The target, a thioredoxin family protein from the TACK group: MGEYSIMIFGADPPCPRCKATERVAIEASKELGLNVKVTHISALSEEADRYDILSTPAVVINDKVVISGRVPSKEEFKNLLIKEFGIKG

The starting design, a 66-residue minibinder: MSRAQWRRLRRLERDMIREFRRAARRRLRRRQGGPPSDAEVERFVNQYLEQFGYMIREMADALAAQ

Predicted structure:
Amino acid sequence: MGEYSIMIFGADPPCPRCKATERVAIEASKELGLNVKVTHISALSEEADRYDILSTPAVVINDKVVISGRVPSKEEFKNLLIKEFGIKG
Amino acid sequence: MSRAQWRRLRRLERDMIREFRRAARRRLRRRQGGPPSDAEVERFVNQYLEQFGYMIREMADALAAQ
Repeated sequence: MGEYSIMIFGADPPCPRCKATERVAIEASKELGLNVKVTHISALSEEADRYDILSTPAVVINDKVVISGRVPSKEEFKNLLIKEFGIKG
Repeated sequence: MSRAQWRRLRRLERDMIREFRRAARRRLRRRQGGPPSDAEVERFVNQYLEQFGYMIREMADALAAQ
């Protein structure tokens, strides 16, 4: 009953690095068989203020900023998903 | 693109930079428990500007195509 949620903060409309990060998130989730909702949110938003977003792209999973200021690799993102969502490897 | 459209875009750019500078200062203050230096704030503003500059150019190109 849980759809997993991933937030990506950045420029609005999305810049190339933000688009790359979303693509990596979707691909990593598919390889793990996860049903995820990826949301792109402006760095100027109140939601970005809640997480003190300073560098973009930024990735938030389970209310934790796990990536800031860079585009993660697909393998790195898979490991983050496994760790943060408690998935059996 | 007209001069009026160009002036409006530059004003928009200035306003968005101002808004992000305020946000960055506020966020840094919360993170470190005290006022950040101007240099520290401007570092994050400059990183944001790289991404922002592409968006302004795309908007200007879109207006010119109309």

The site on the target is mostly loops. It offers nonpolar side chains at Ala43, Leu44 and Leu54, acidic ones at Asp49 and Asp52, hydrogen-bonding groups at Ser55 and Thr56, and a proline-rich stretch from Ala11 to Lys19. The binder meets it with two helices. All structures and changes in binding here are computed, not measured. Each step makes one or more swaps in the reference, the best binder so far, and the reference changes only when a variant beats it.

Step 1. Binder Arg31, on the first helix, rests against target Leu54. What does Arg31Leu do to binding?

Prediction: Impairs it. The variant cannot be placed reliably on the target. Leucine keeps nonpolar surface, so arginine's reach or its charge near the acidic patch may be what is missed.

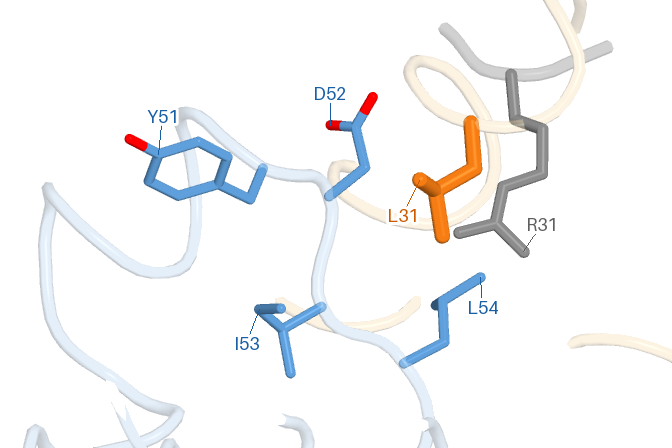
Arg31Leu beside target Asp52 and Leu54, with the old side chain gray, the new one orange and target residues blue. Dashes in these pictures mark polar contacts in a single prediction; the description keeps to bonds found in a majority of the models.

Step 2. Binder Glu19, on the first helix, grazes target Leu44, while Phe44, on the second, lies against target Leu54. Is Glu19Val + Phe44Thr likely to reinforce the interaction?

Prediction: No, it is likely undermined, and no clear binding arrangement emerges. Threonine may cover Leu54 poorly, though either swap could be responsible.

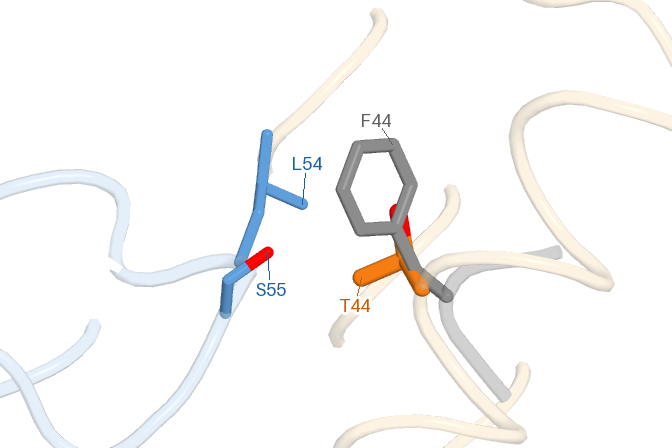
Phe44Thr beside target Leu54 and Ser55.

Step 3. On the binder's second helix, Phe44 meets target Leu54 and Met55 covers target Ala11, Asp12 and Pro13. If Phe44Leu + Met55Lys were made, would binding suffer?

Prediction: Yes, it would suffer, and the new contacts are uncertain. A smaller side chain on Leu54 or a charge in place of methionine could each cost nonpolar packing.

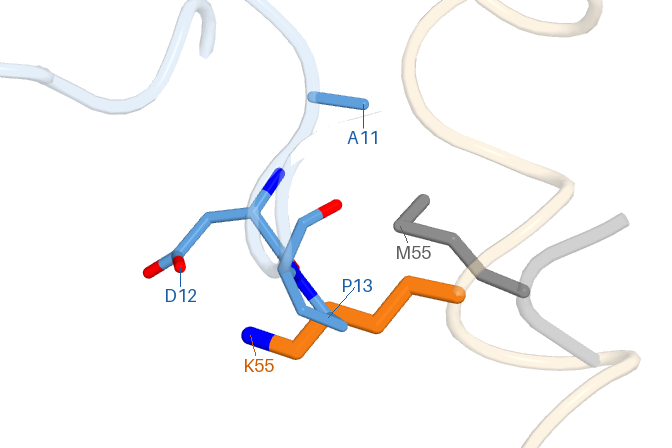
Met55Lys with target Ala11, Asp12 and Pro13.

Step 4. Leu28, on the binder's first helix, also touches target Leu54. How does Leu28Phe affect binding?

Prediction: Weakens it. No dependable model of the complex results. Both residues are nonpolar, so the larger, rigid ring may simply not fit.

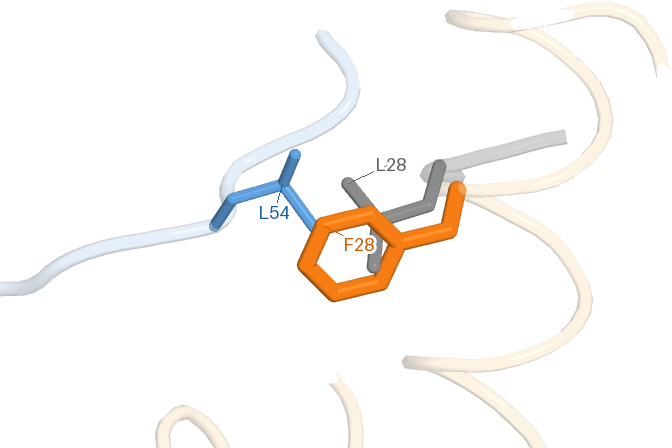
Leu28Phe next to target Leu54.

Step 5. Binder Ala24, on the first helix, only brushes target Leu54, which Phe44 presses against. Should Ala24Val + Phe44Asp strengthen the interaction?

Prediction: No, it likely weakens, with the binder's placement unresolved. Aspartate is a poor partner for leucine, and valine might add crowding.

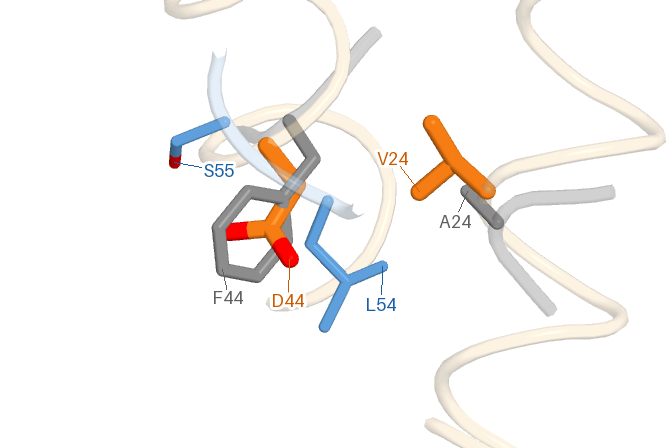
Ala24Val + Phe44Asp near target Leu54 and Ser55.

Step 6. Phe20, on the binder's first helix, leans on target Leu44. Would binding suffer with Phe20Gln?

Prediction: Yes, it would. The bound geometry is uncertain, but a polar amide is probably a poor substitute for a ring on this nonpolar surface.

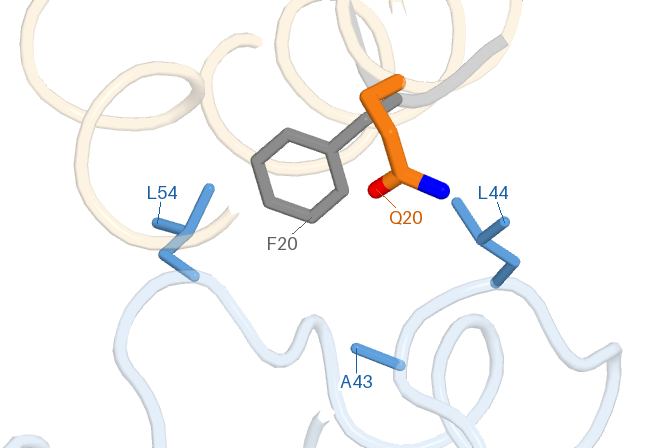
Phe20Gln with target Ala43, Leu44 and Leu54.

Step 7. Binder Arg27, on the first helix, hydrogen-bonds to the target backbone at Ala43 and Ile53, forms a salt bridge with Asp49, and lies along Ala48, Asp49 and Asp52 through Leu54. What does Arg27Ala do to binding?

Prediction: Impairs it. No convincing complex is found, presumably because a methyl group can replace neither the hydrogen bonds nor the charge.

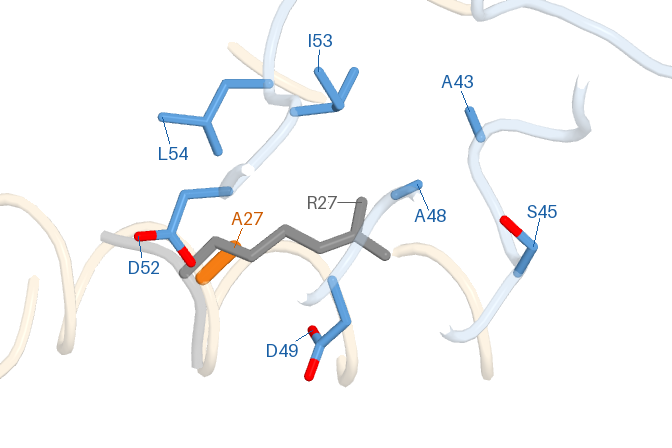
Arg27Ala among target Ala43, Asp49, Asp52 and Ile53.

Step 8. On the binder's second helix, Gln47 hydrogen-bonds to target Ser55 and Tyr54 has no lasting target partner. Is Gln47Asn + Tyr54Glu likely to reinforce the interaction?

Prediction: Yes, it is likely reinforced, and both swaps enter the reference. Asn47 hydrogen-bonds to the backbone of target Thr56, while Glu54 lies against target Pro16 and Arg17 and forms a salt bridge with the latter. Binder Glu19, Phe20 and Tyr48 also gain packing against target Leu44, Ala43 and Ala11, respectively. The charge pair and the backbone bond may both help, but their shares cannot be separated.

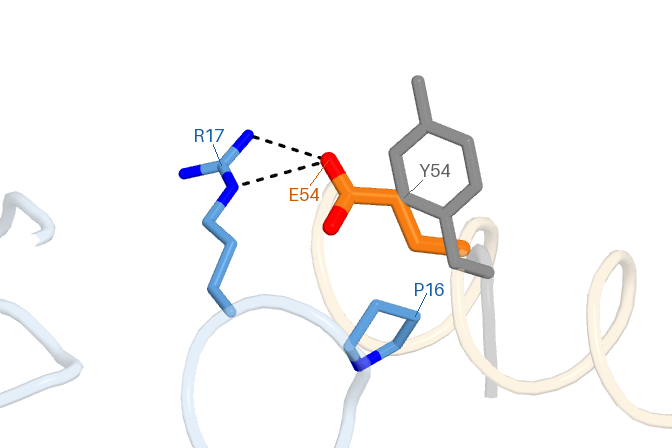
Tyr54Glu beside target Pro16 and Arg17.

Step 9. On the binder's first helix, Arg26 and Arg30 form salt bridges with target Asp49. Arg30 also bonds to that residue's backbone and pairs with target Asp52. If Arg26Lys + Arg30Tyr were made, would binding suffer?

Prediction: Yes, severely, leaving no reliable placement. Lysine keeps its charge while tyrosine cannot form salt bridges, which makes position 30 the likelier, though unproven, cause.

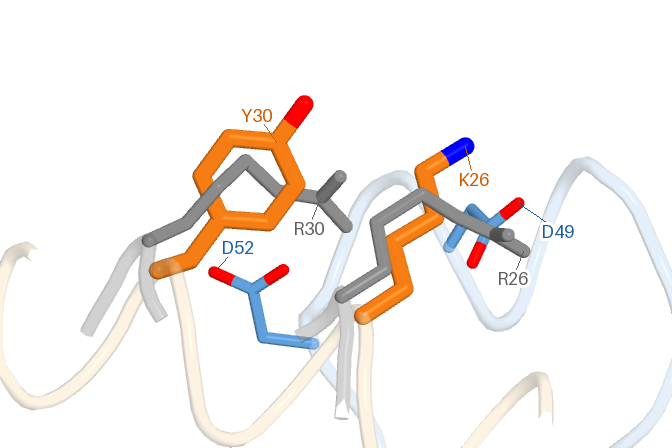
Arg26Lys + Arg30Tyr with target Asp49 and Asp52.

Step 10. Binder Arg27 holds target Asp49 and the nearby backbone, and Phe44 covers target Leu54. How does Arg27Trp + Phe44Lys affect binding?

Prediction: Greatly impairs it. The contacts cannot be established, but the pair probably dismantles arginine's polar network while setting a charge beside a leucine.

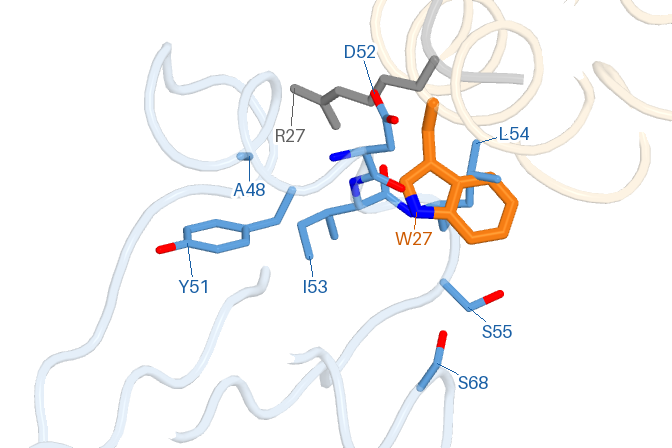
Arg27Trp near target Ala48, Asp52, Ile53 and Leu54.

Step 11. Binder Met1, at the chain's tip, makes no consistent target contact. Gln51, on the second helix, touches target Cys15, Arg17 and Thr56 and hydrogen-bonds to Thr56's side chain and backbone. Should Met1Pro + Gln51Asn strengthen the interaction?

Prediction: Yes, it likely does, and both swaps are carried forward. Asn51 keeps the Thr56 bonds and adds one to Arg17. Binder Phe20, Asn47 and Phe52 gain packing against target Leu54, Ser55 and Ala11, respectively, while binder Arg31 leaves Leu54. The shorter amide may seat the helix better, although a contribution from Pro1, still without a target partner, is not excluded.

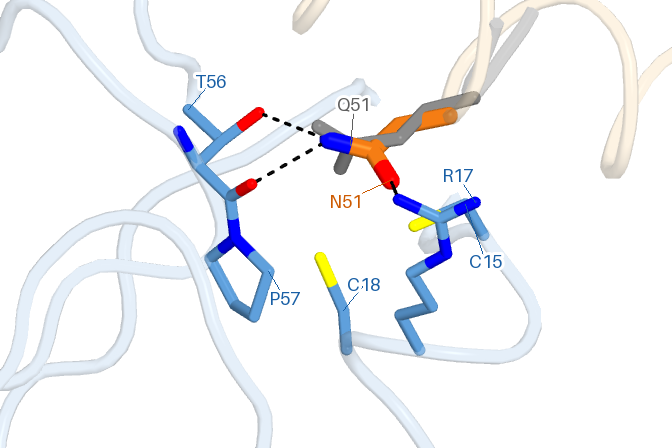
Gln51Asn with target Cys15, Arg17 and Thr56.

Step 12. Binder Arg31 now hydrogen-bonds to the backbone of target Asp52, and Glu54 touches target Pro16 and pairs with Arg17. Would binding suffer with Arg31Glu + Glu54Gln?

Prediction: Yes, heavily, and the complex is poorly defined. Glutamine forfeits the salt bridge, and Glu31 may be repelled by the target's acidic patch.

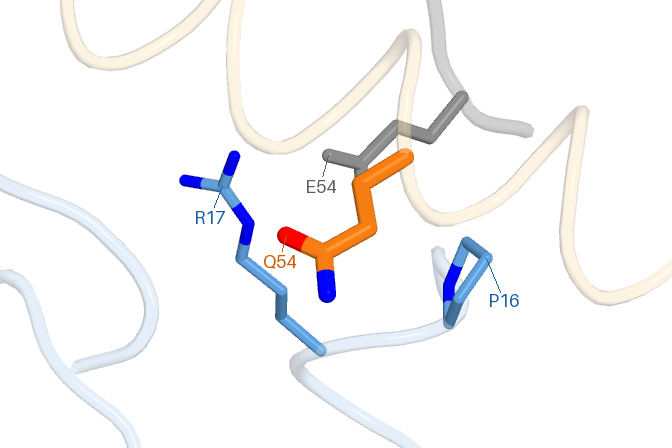
Glu54Gln next to target Pro16 and Arg17.

Step 13. Binder Arg27 still links target Asp49 with the Ala43 and Ile53 backbone. What does Arg27Lys do to binding?

Prediction: Sharply impairs it, with no trustworthy bound structure. Charge alone seems insufficient: lysine lacks the flat guanidinium group that lets arginine donate hydrogen bonds to well-separated partners.

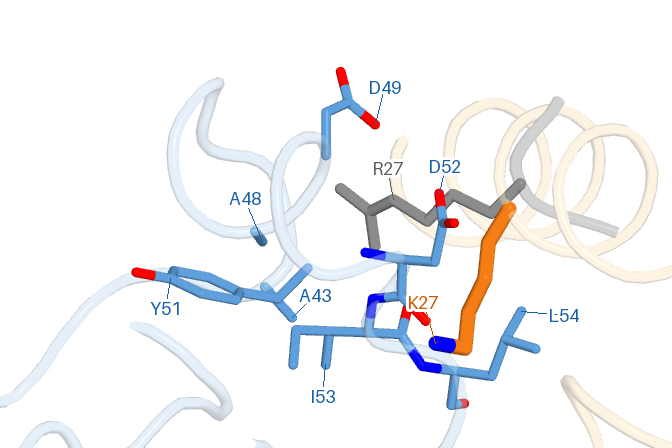
Arg27Lys among target Ala43, Asp49 and Ile53.

Step 14. Gln5, early in the binder's first helix, has no regular contact with the target. Is Gln5Glu likely to reinforce the interaction?

Prediction: No, it is likely left about as it is, and the swap is not kept. Glu5 finds no partner either, which probably explains the indifference.

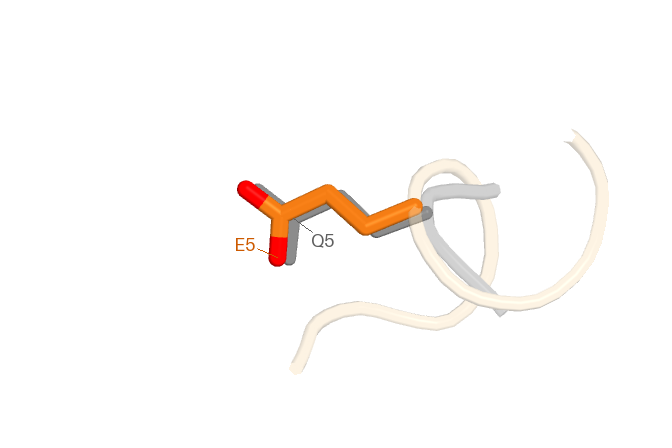
Gln5Glu, with no target residue near enough to draw.

Step 15. Binder Phe44 rests on target Leu54, while Asn51 touches target Cys15 and hydrogen-bonds to Arg17 and Thr56. If Phe44Trp + Asn51Val were made, would binding suffer?

Prediction: Yes, greatly. Trp44 still meets Leu54 and Val51 still meets Cys15, but position 51's hydrogen bonds vanish. Binder Asn47 also loses target Ser55 and Thr56, and Phe20 loses target Ala43. The broken polar network is a plausible cause, though tryptophan's bulk may contribute.

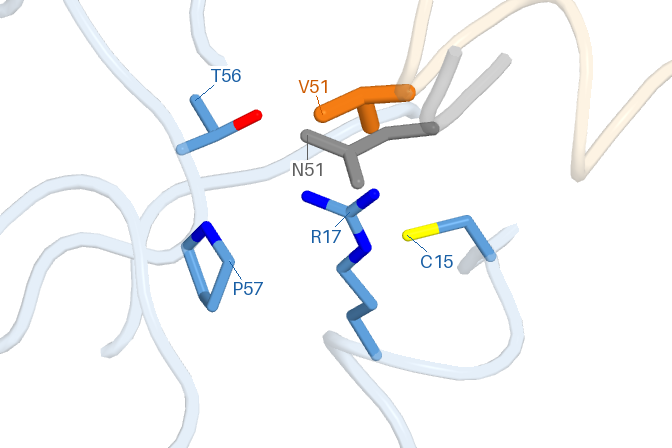
Asn51Val beside target Cys15, Arg17 and Thr56.

Step 16. Binder Arg26 and Arg27 both pair with target Asp49, and Arg27 also bonds to the target backbone. How does Arg26Glu + Arg27Glu affect binding?

Prediction: Severely weakens it. The binder finds no settled position, probably because attraction to the acidic patch turns into repulsion.

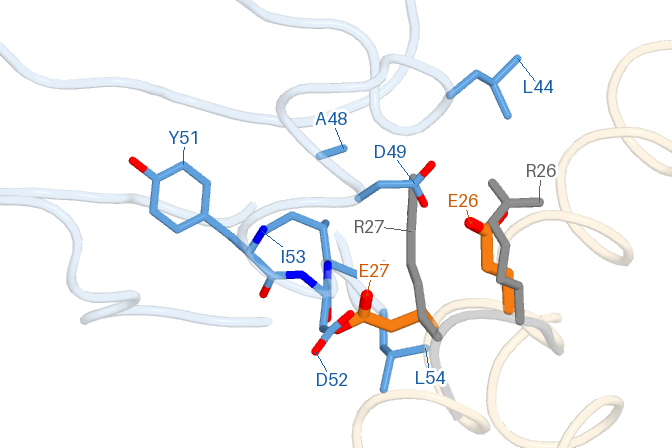
Arg26Glu + Arg27Glu near target Asp49 and Asp52.

Step 17. Binder Phe20 now spans target Ala43, Leu44 and Leu54. Should Phe20Ile strengthen the interaction?

Prediction: No, it is likely much weaker. Ile20 reaches only target Leu44, which gains contact with binder Tyr48 but loses binder Glu19. Since glutamine also fares poorly here, the position seems to need the ring's breadth as well as its nonpolar character.

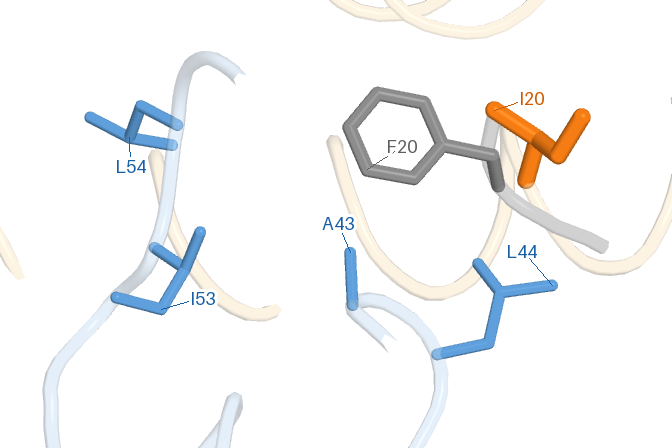
Phe20Ile with target Ala43, Leu44 and Leu54.

Step 18. Phe52, on the binder's second helix, sits against target Ala11. Would binding suffer with Phe52Val?

Prediction: No, it would actually improve greatly, and this variant becomes the reference. Val52 only skims Ala11, so the contacts do not explain the gain. Relief of crowding is one possibility.

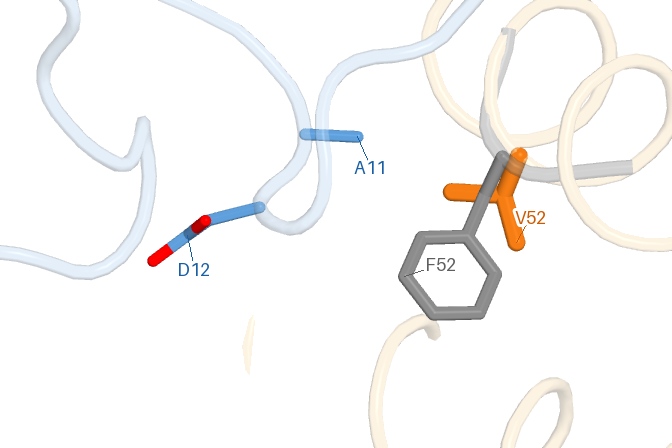
Phe52Val beside target Ala11 and Asp12.

Step 19. Binder Phe44 contacts target Leu54, and Asn51 lies on target Cys15 while bonding to Arg17 and Thr56. What does Phe44Gln + Asn51Gly do to binding?

Prediction: Impairs it. Gln44 keeps Leu54 and adds a hydrogen bond to target Ser55, and binder Arg30 gains packing against target Asp52, but Gly51 scarcely reaches Cys15 and Arg17. Losing asparagine's bonds may outweigh those gains, and glycine also tends to destabilize helices, although neither swap is tested alone.

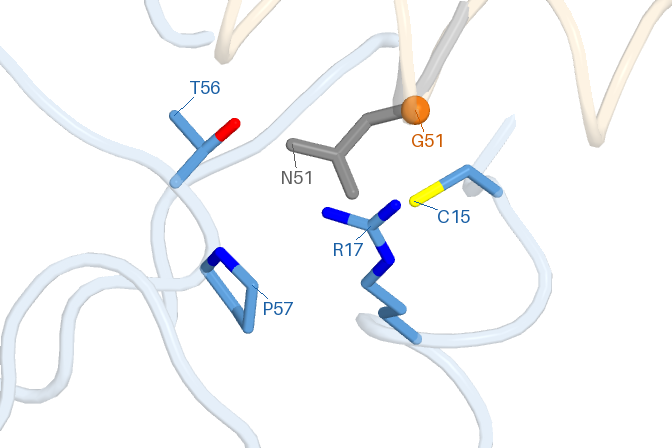
Asn51Gly with target Cys15, Arg17 and Thr56.

The best design overall comes from step 18 and carries Met1Pro + Gln47Asn + Gln51Asn + Phe52Val + Tyr54Glu. Its interface is modelled with confidence, and it is predicted to bind far better than the start.

Its sequence: PSRAQWRRLRRLERDMIREFRRAARRRLRRRQGGPPSDAEVERFVNNYLENVGEMIREMADALAAQ

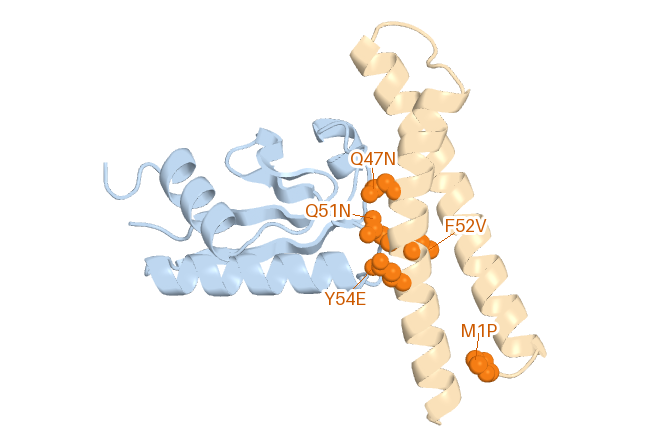
The final complex, with the target pale blue, the binder pale orange and side chains that differ from the start as orange spheres.

What does this target want from a binder? On the first helix, the predictions favor arginines at 26, 27, 30 and 31, around the target's acidic Asp49 and Asp52. The case is clearest for Arg27, which also bonds to the target backbone and which even lysine cannot replace. They favor a broad ring, Phe20, across target Ala43, Leu44 and Leu54, with binder Leu28 and Phe44 also covering Leu54. Phe44 is only ever changed alongside another residue, so its own importance is less certain.

On the second helix, the predictions favor short amides, Asn47 and Asn51, bonding to target Thr56, and an acid, Glu54, facing target Arg17, though these too are tested only in paired swaps. In the final model, binder Glu50 and Glu58 add salt bridges to target Arg17 and Lys19, respectively, and Met55 covers target Pro13 and Cys15. At binder position 52, valine is strongly preferred to phenylalanine.

The predictions argue against acids facing the target's aspartates, giving up the ring at binder position 20, adding one at 28, and side chains at 51 that cannot hydrogen-bond.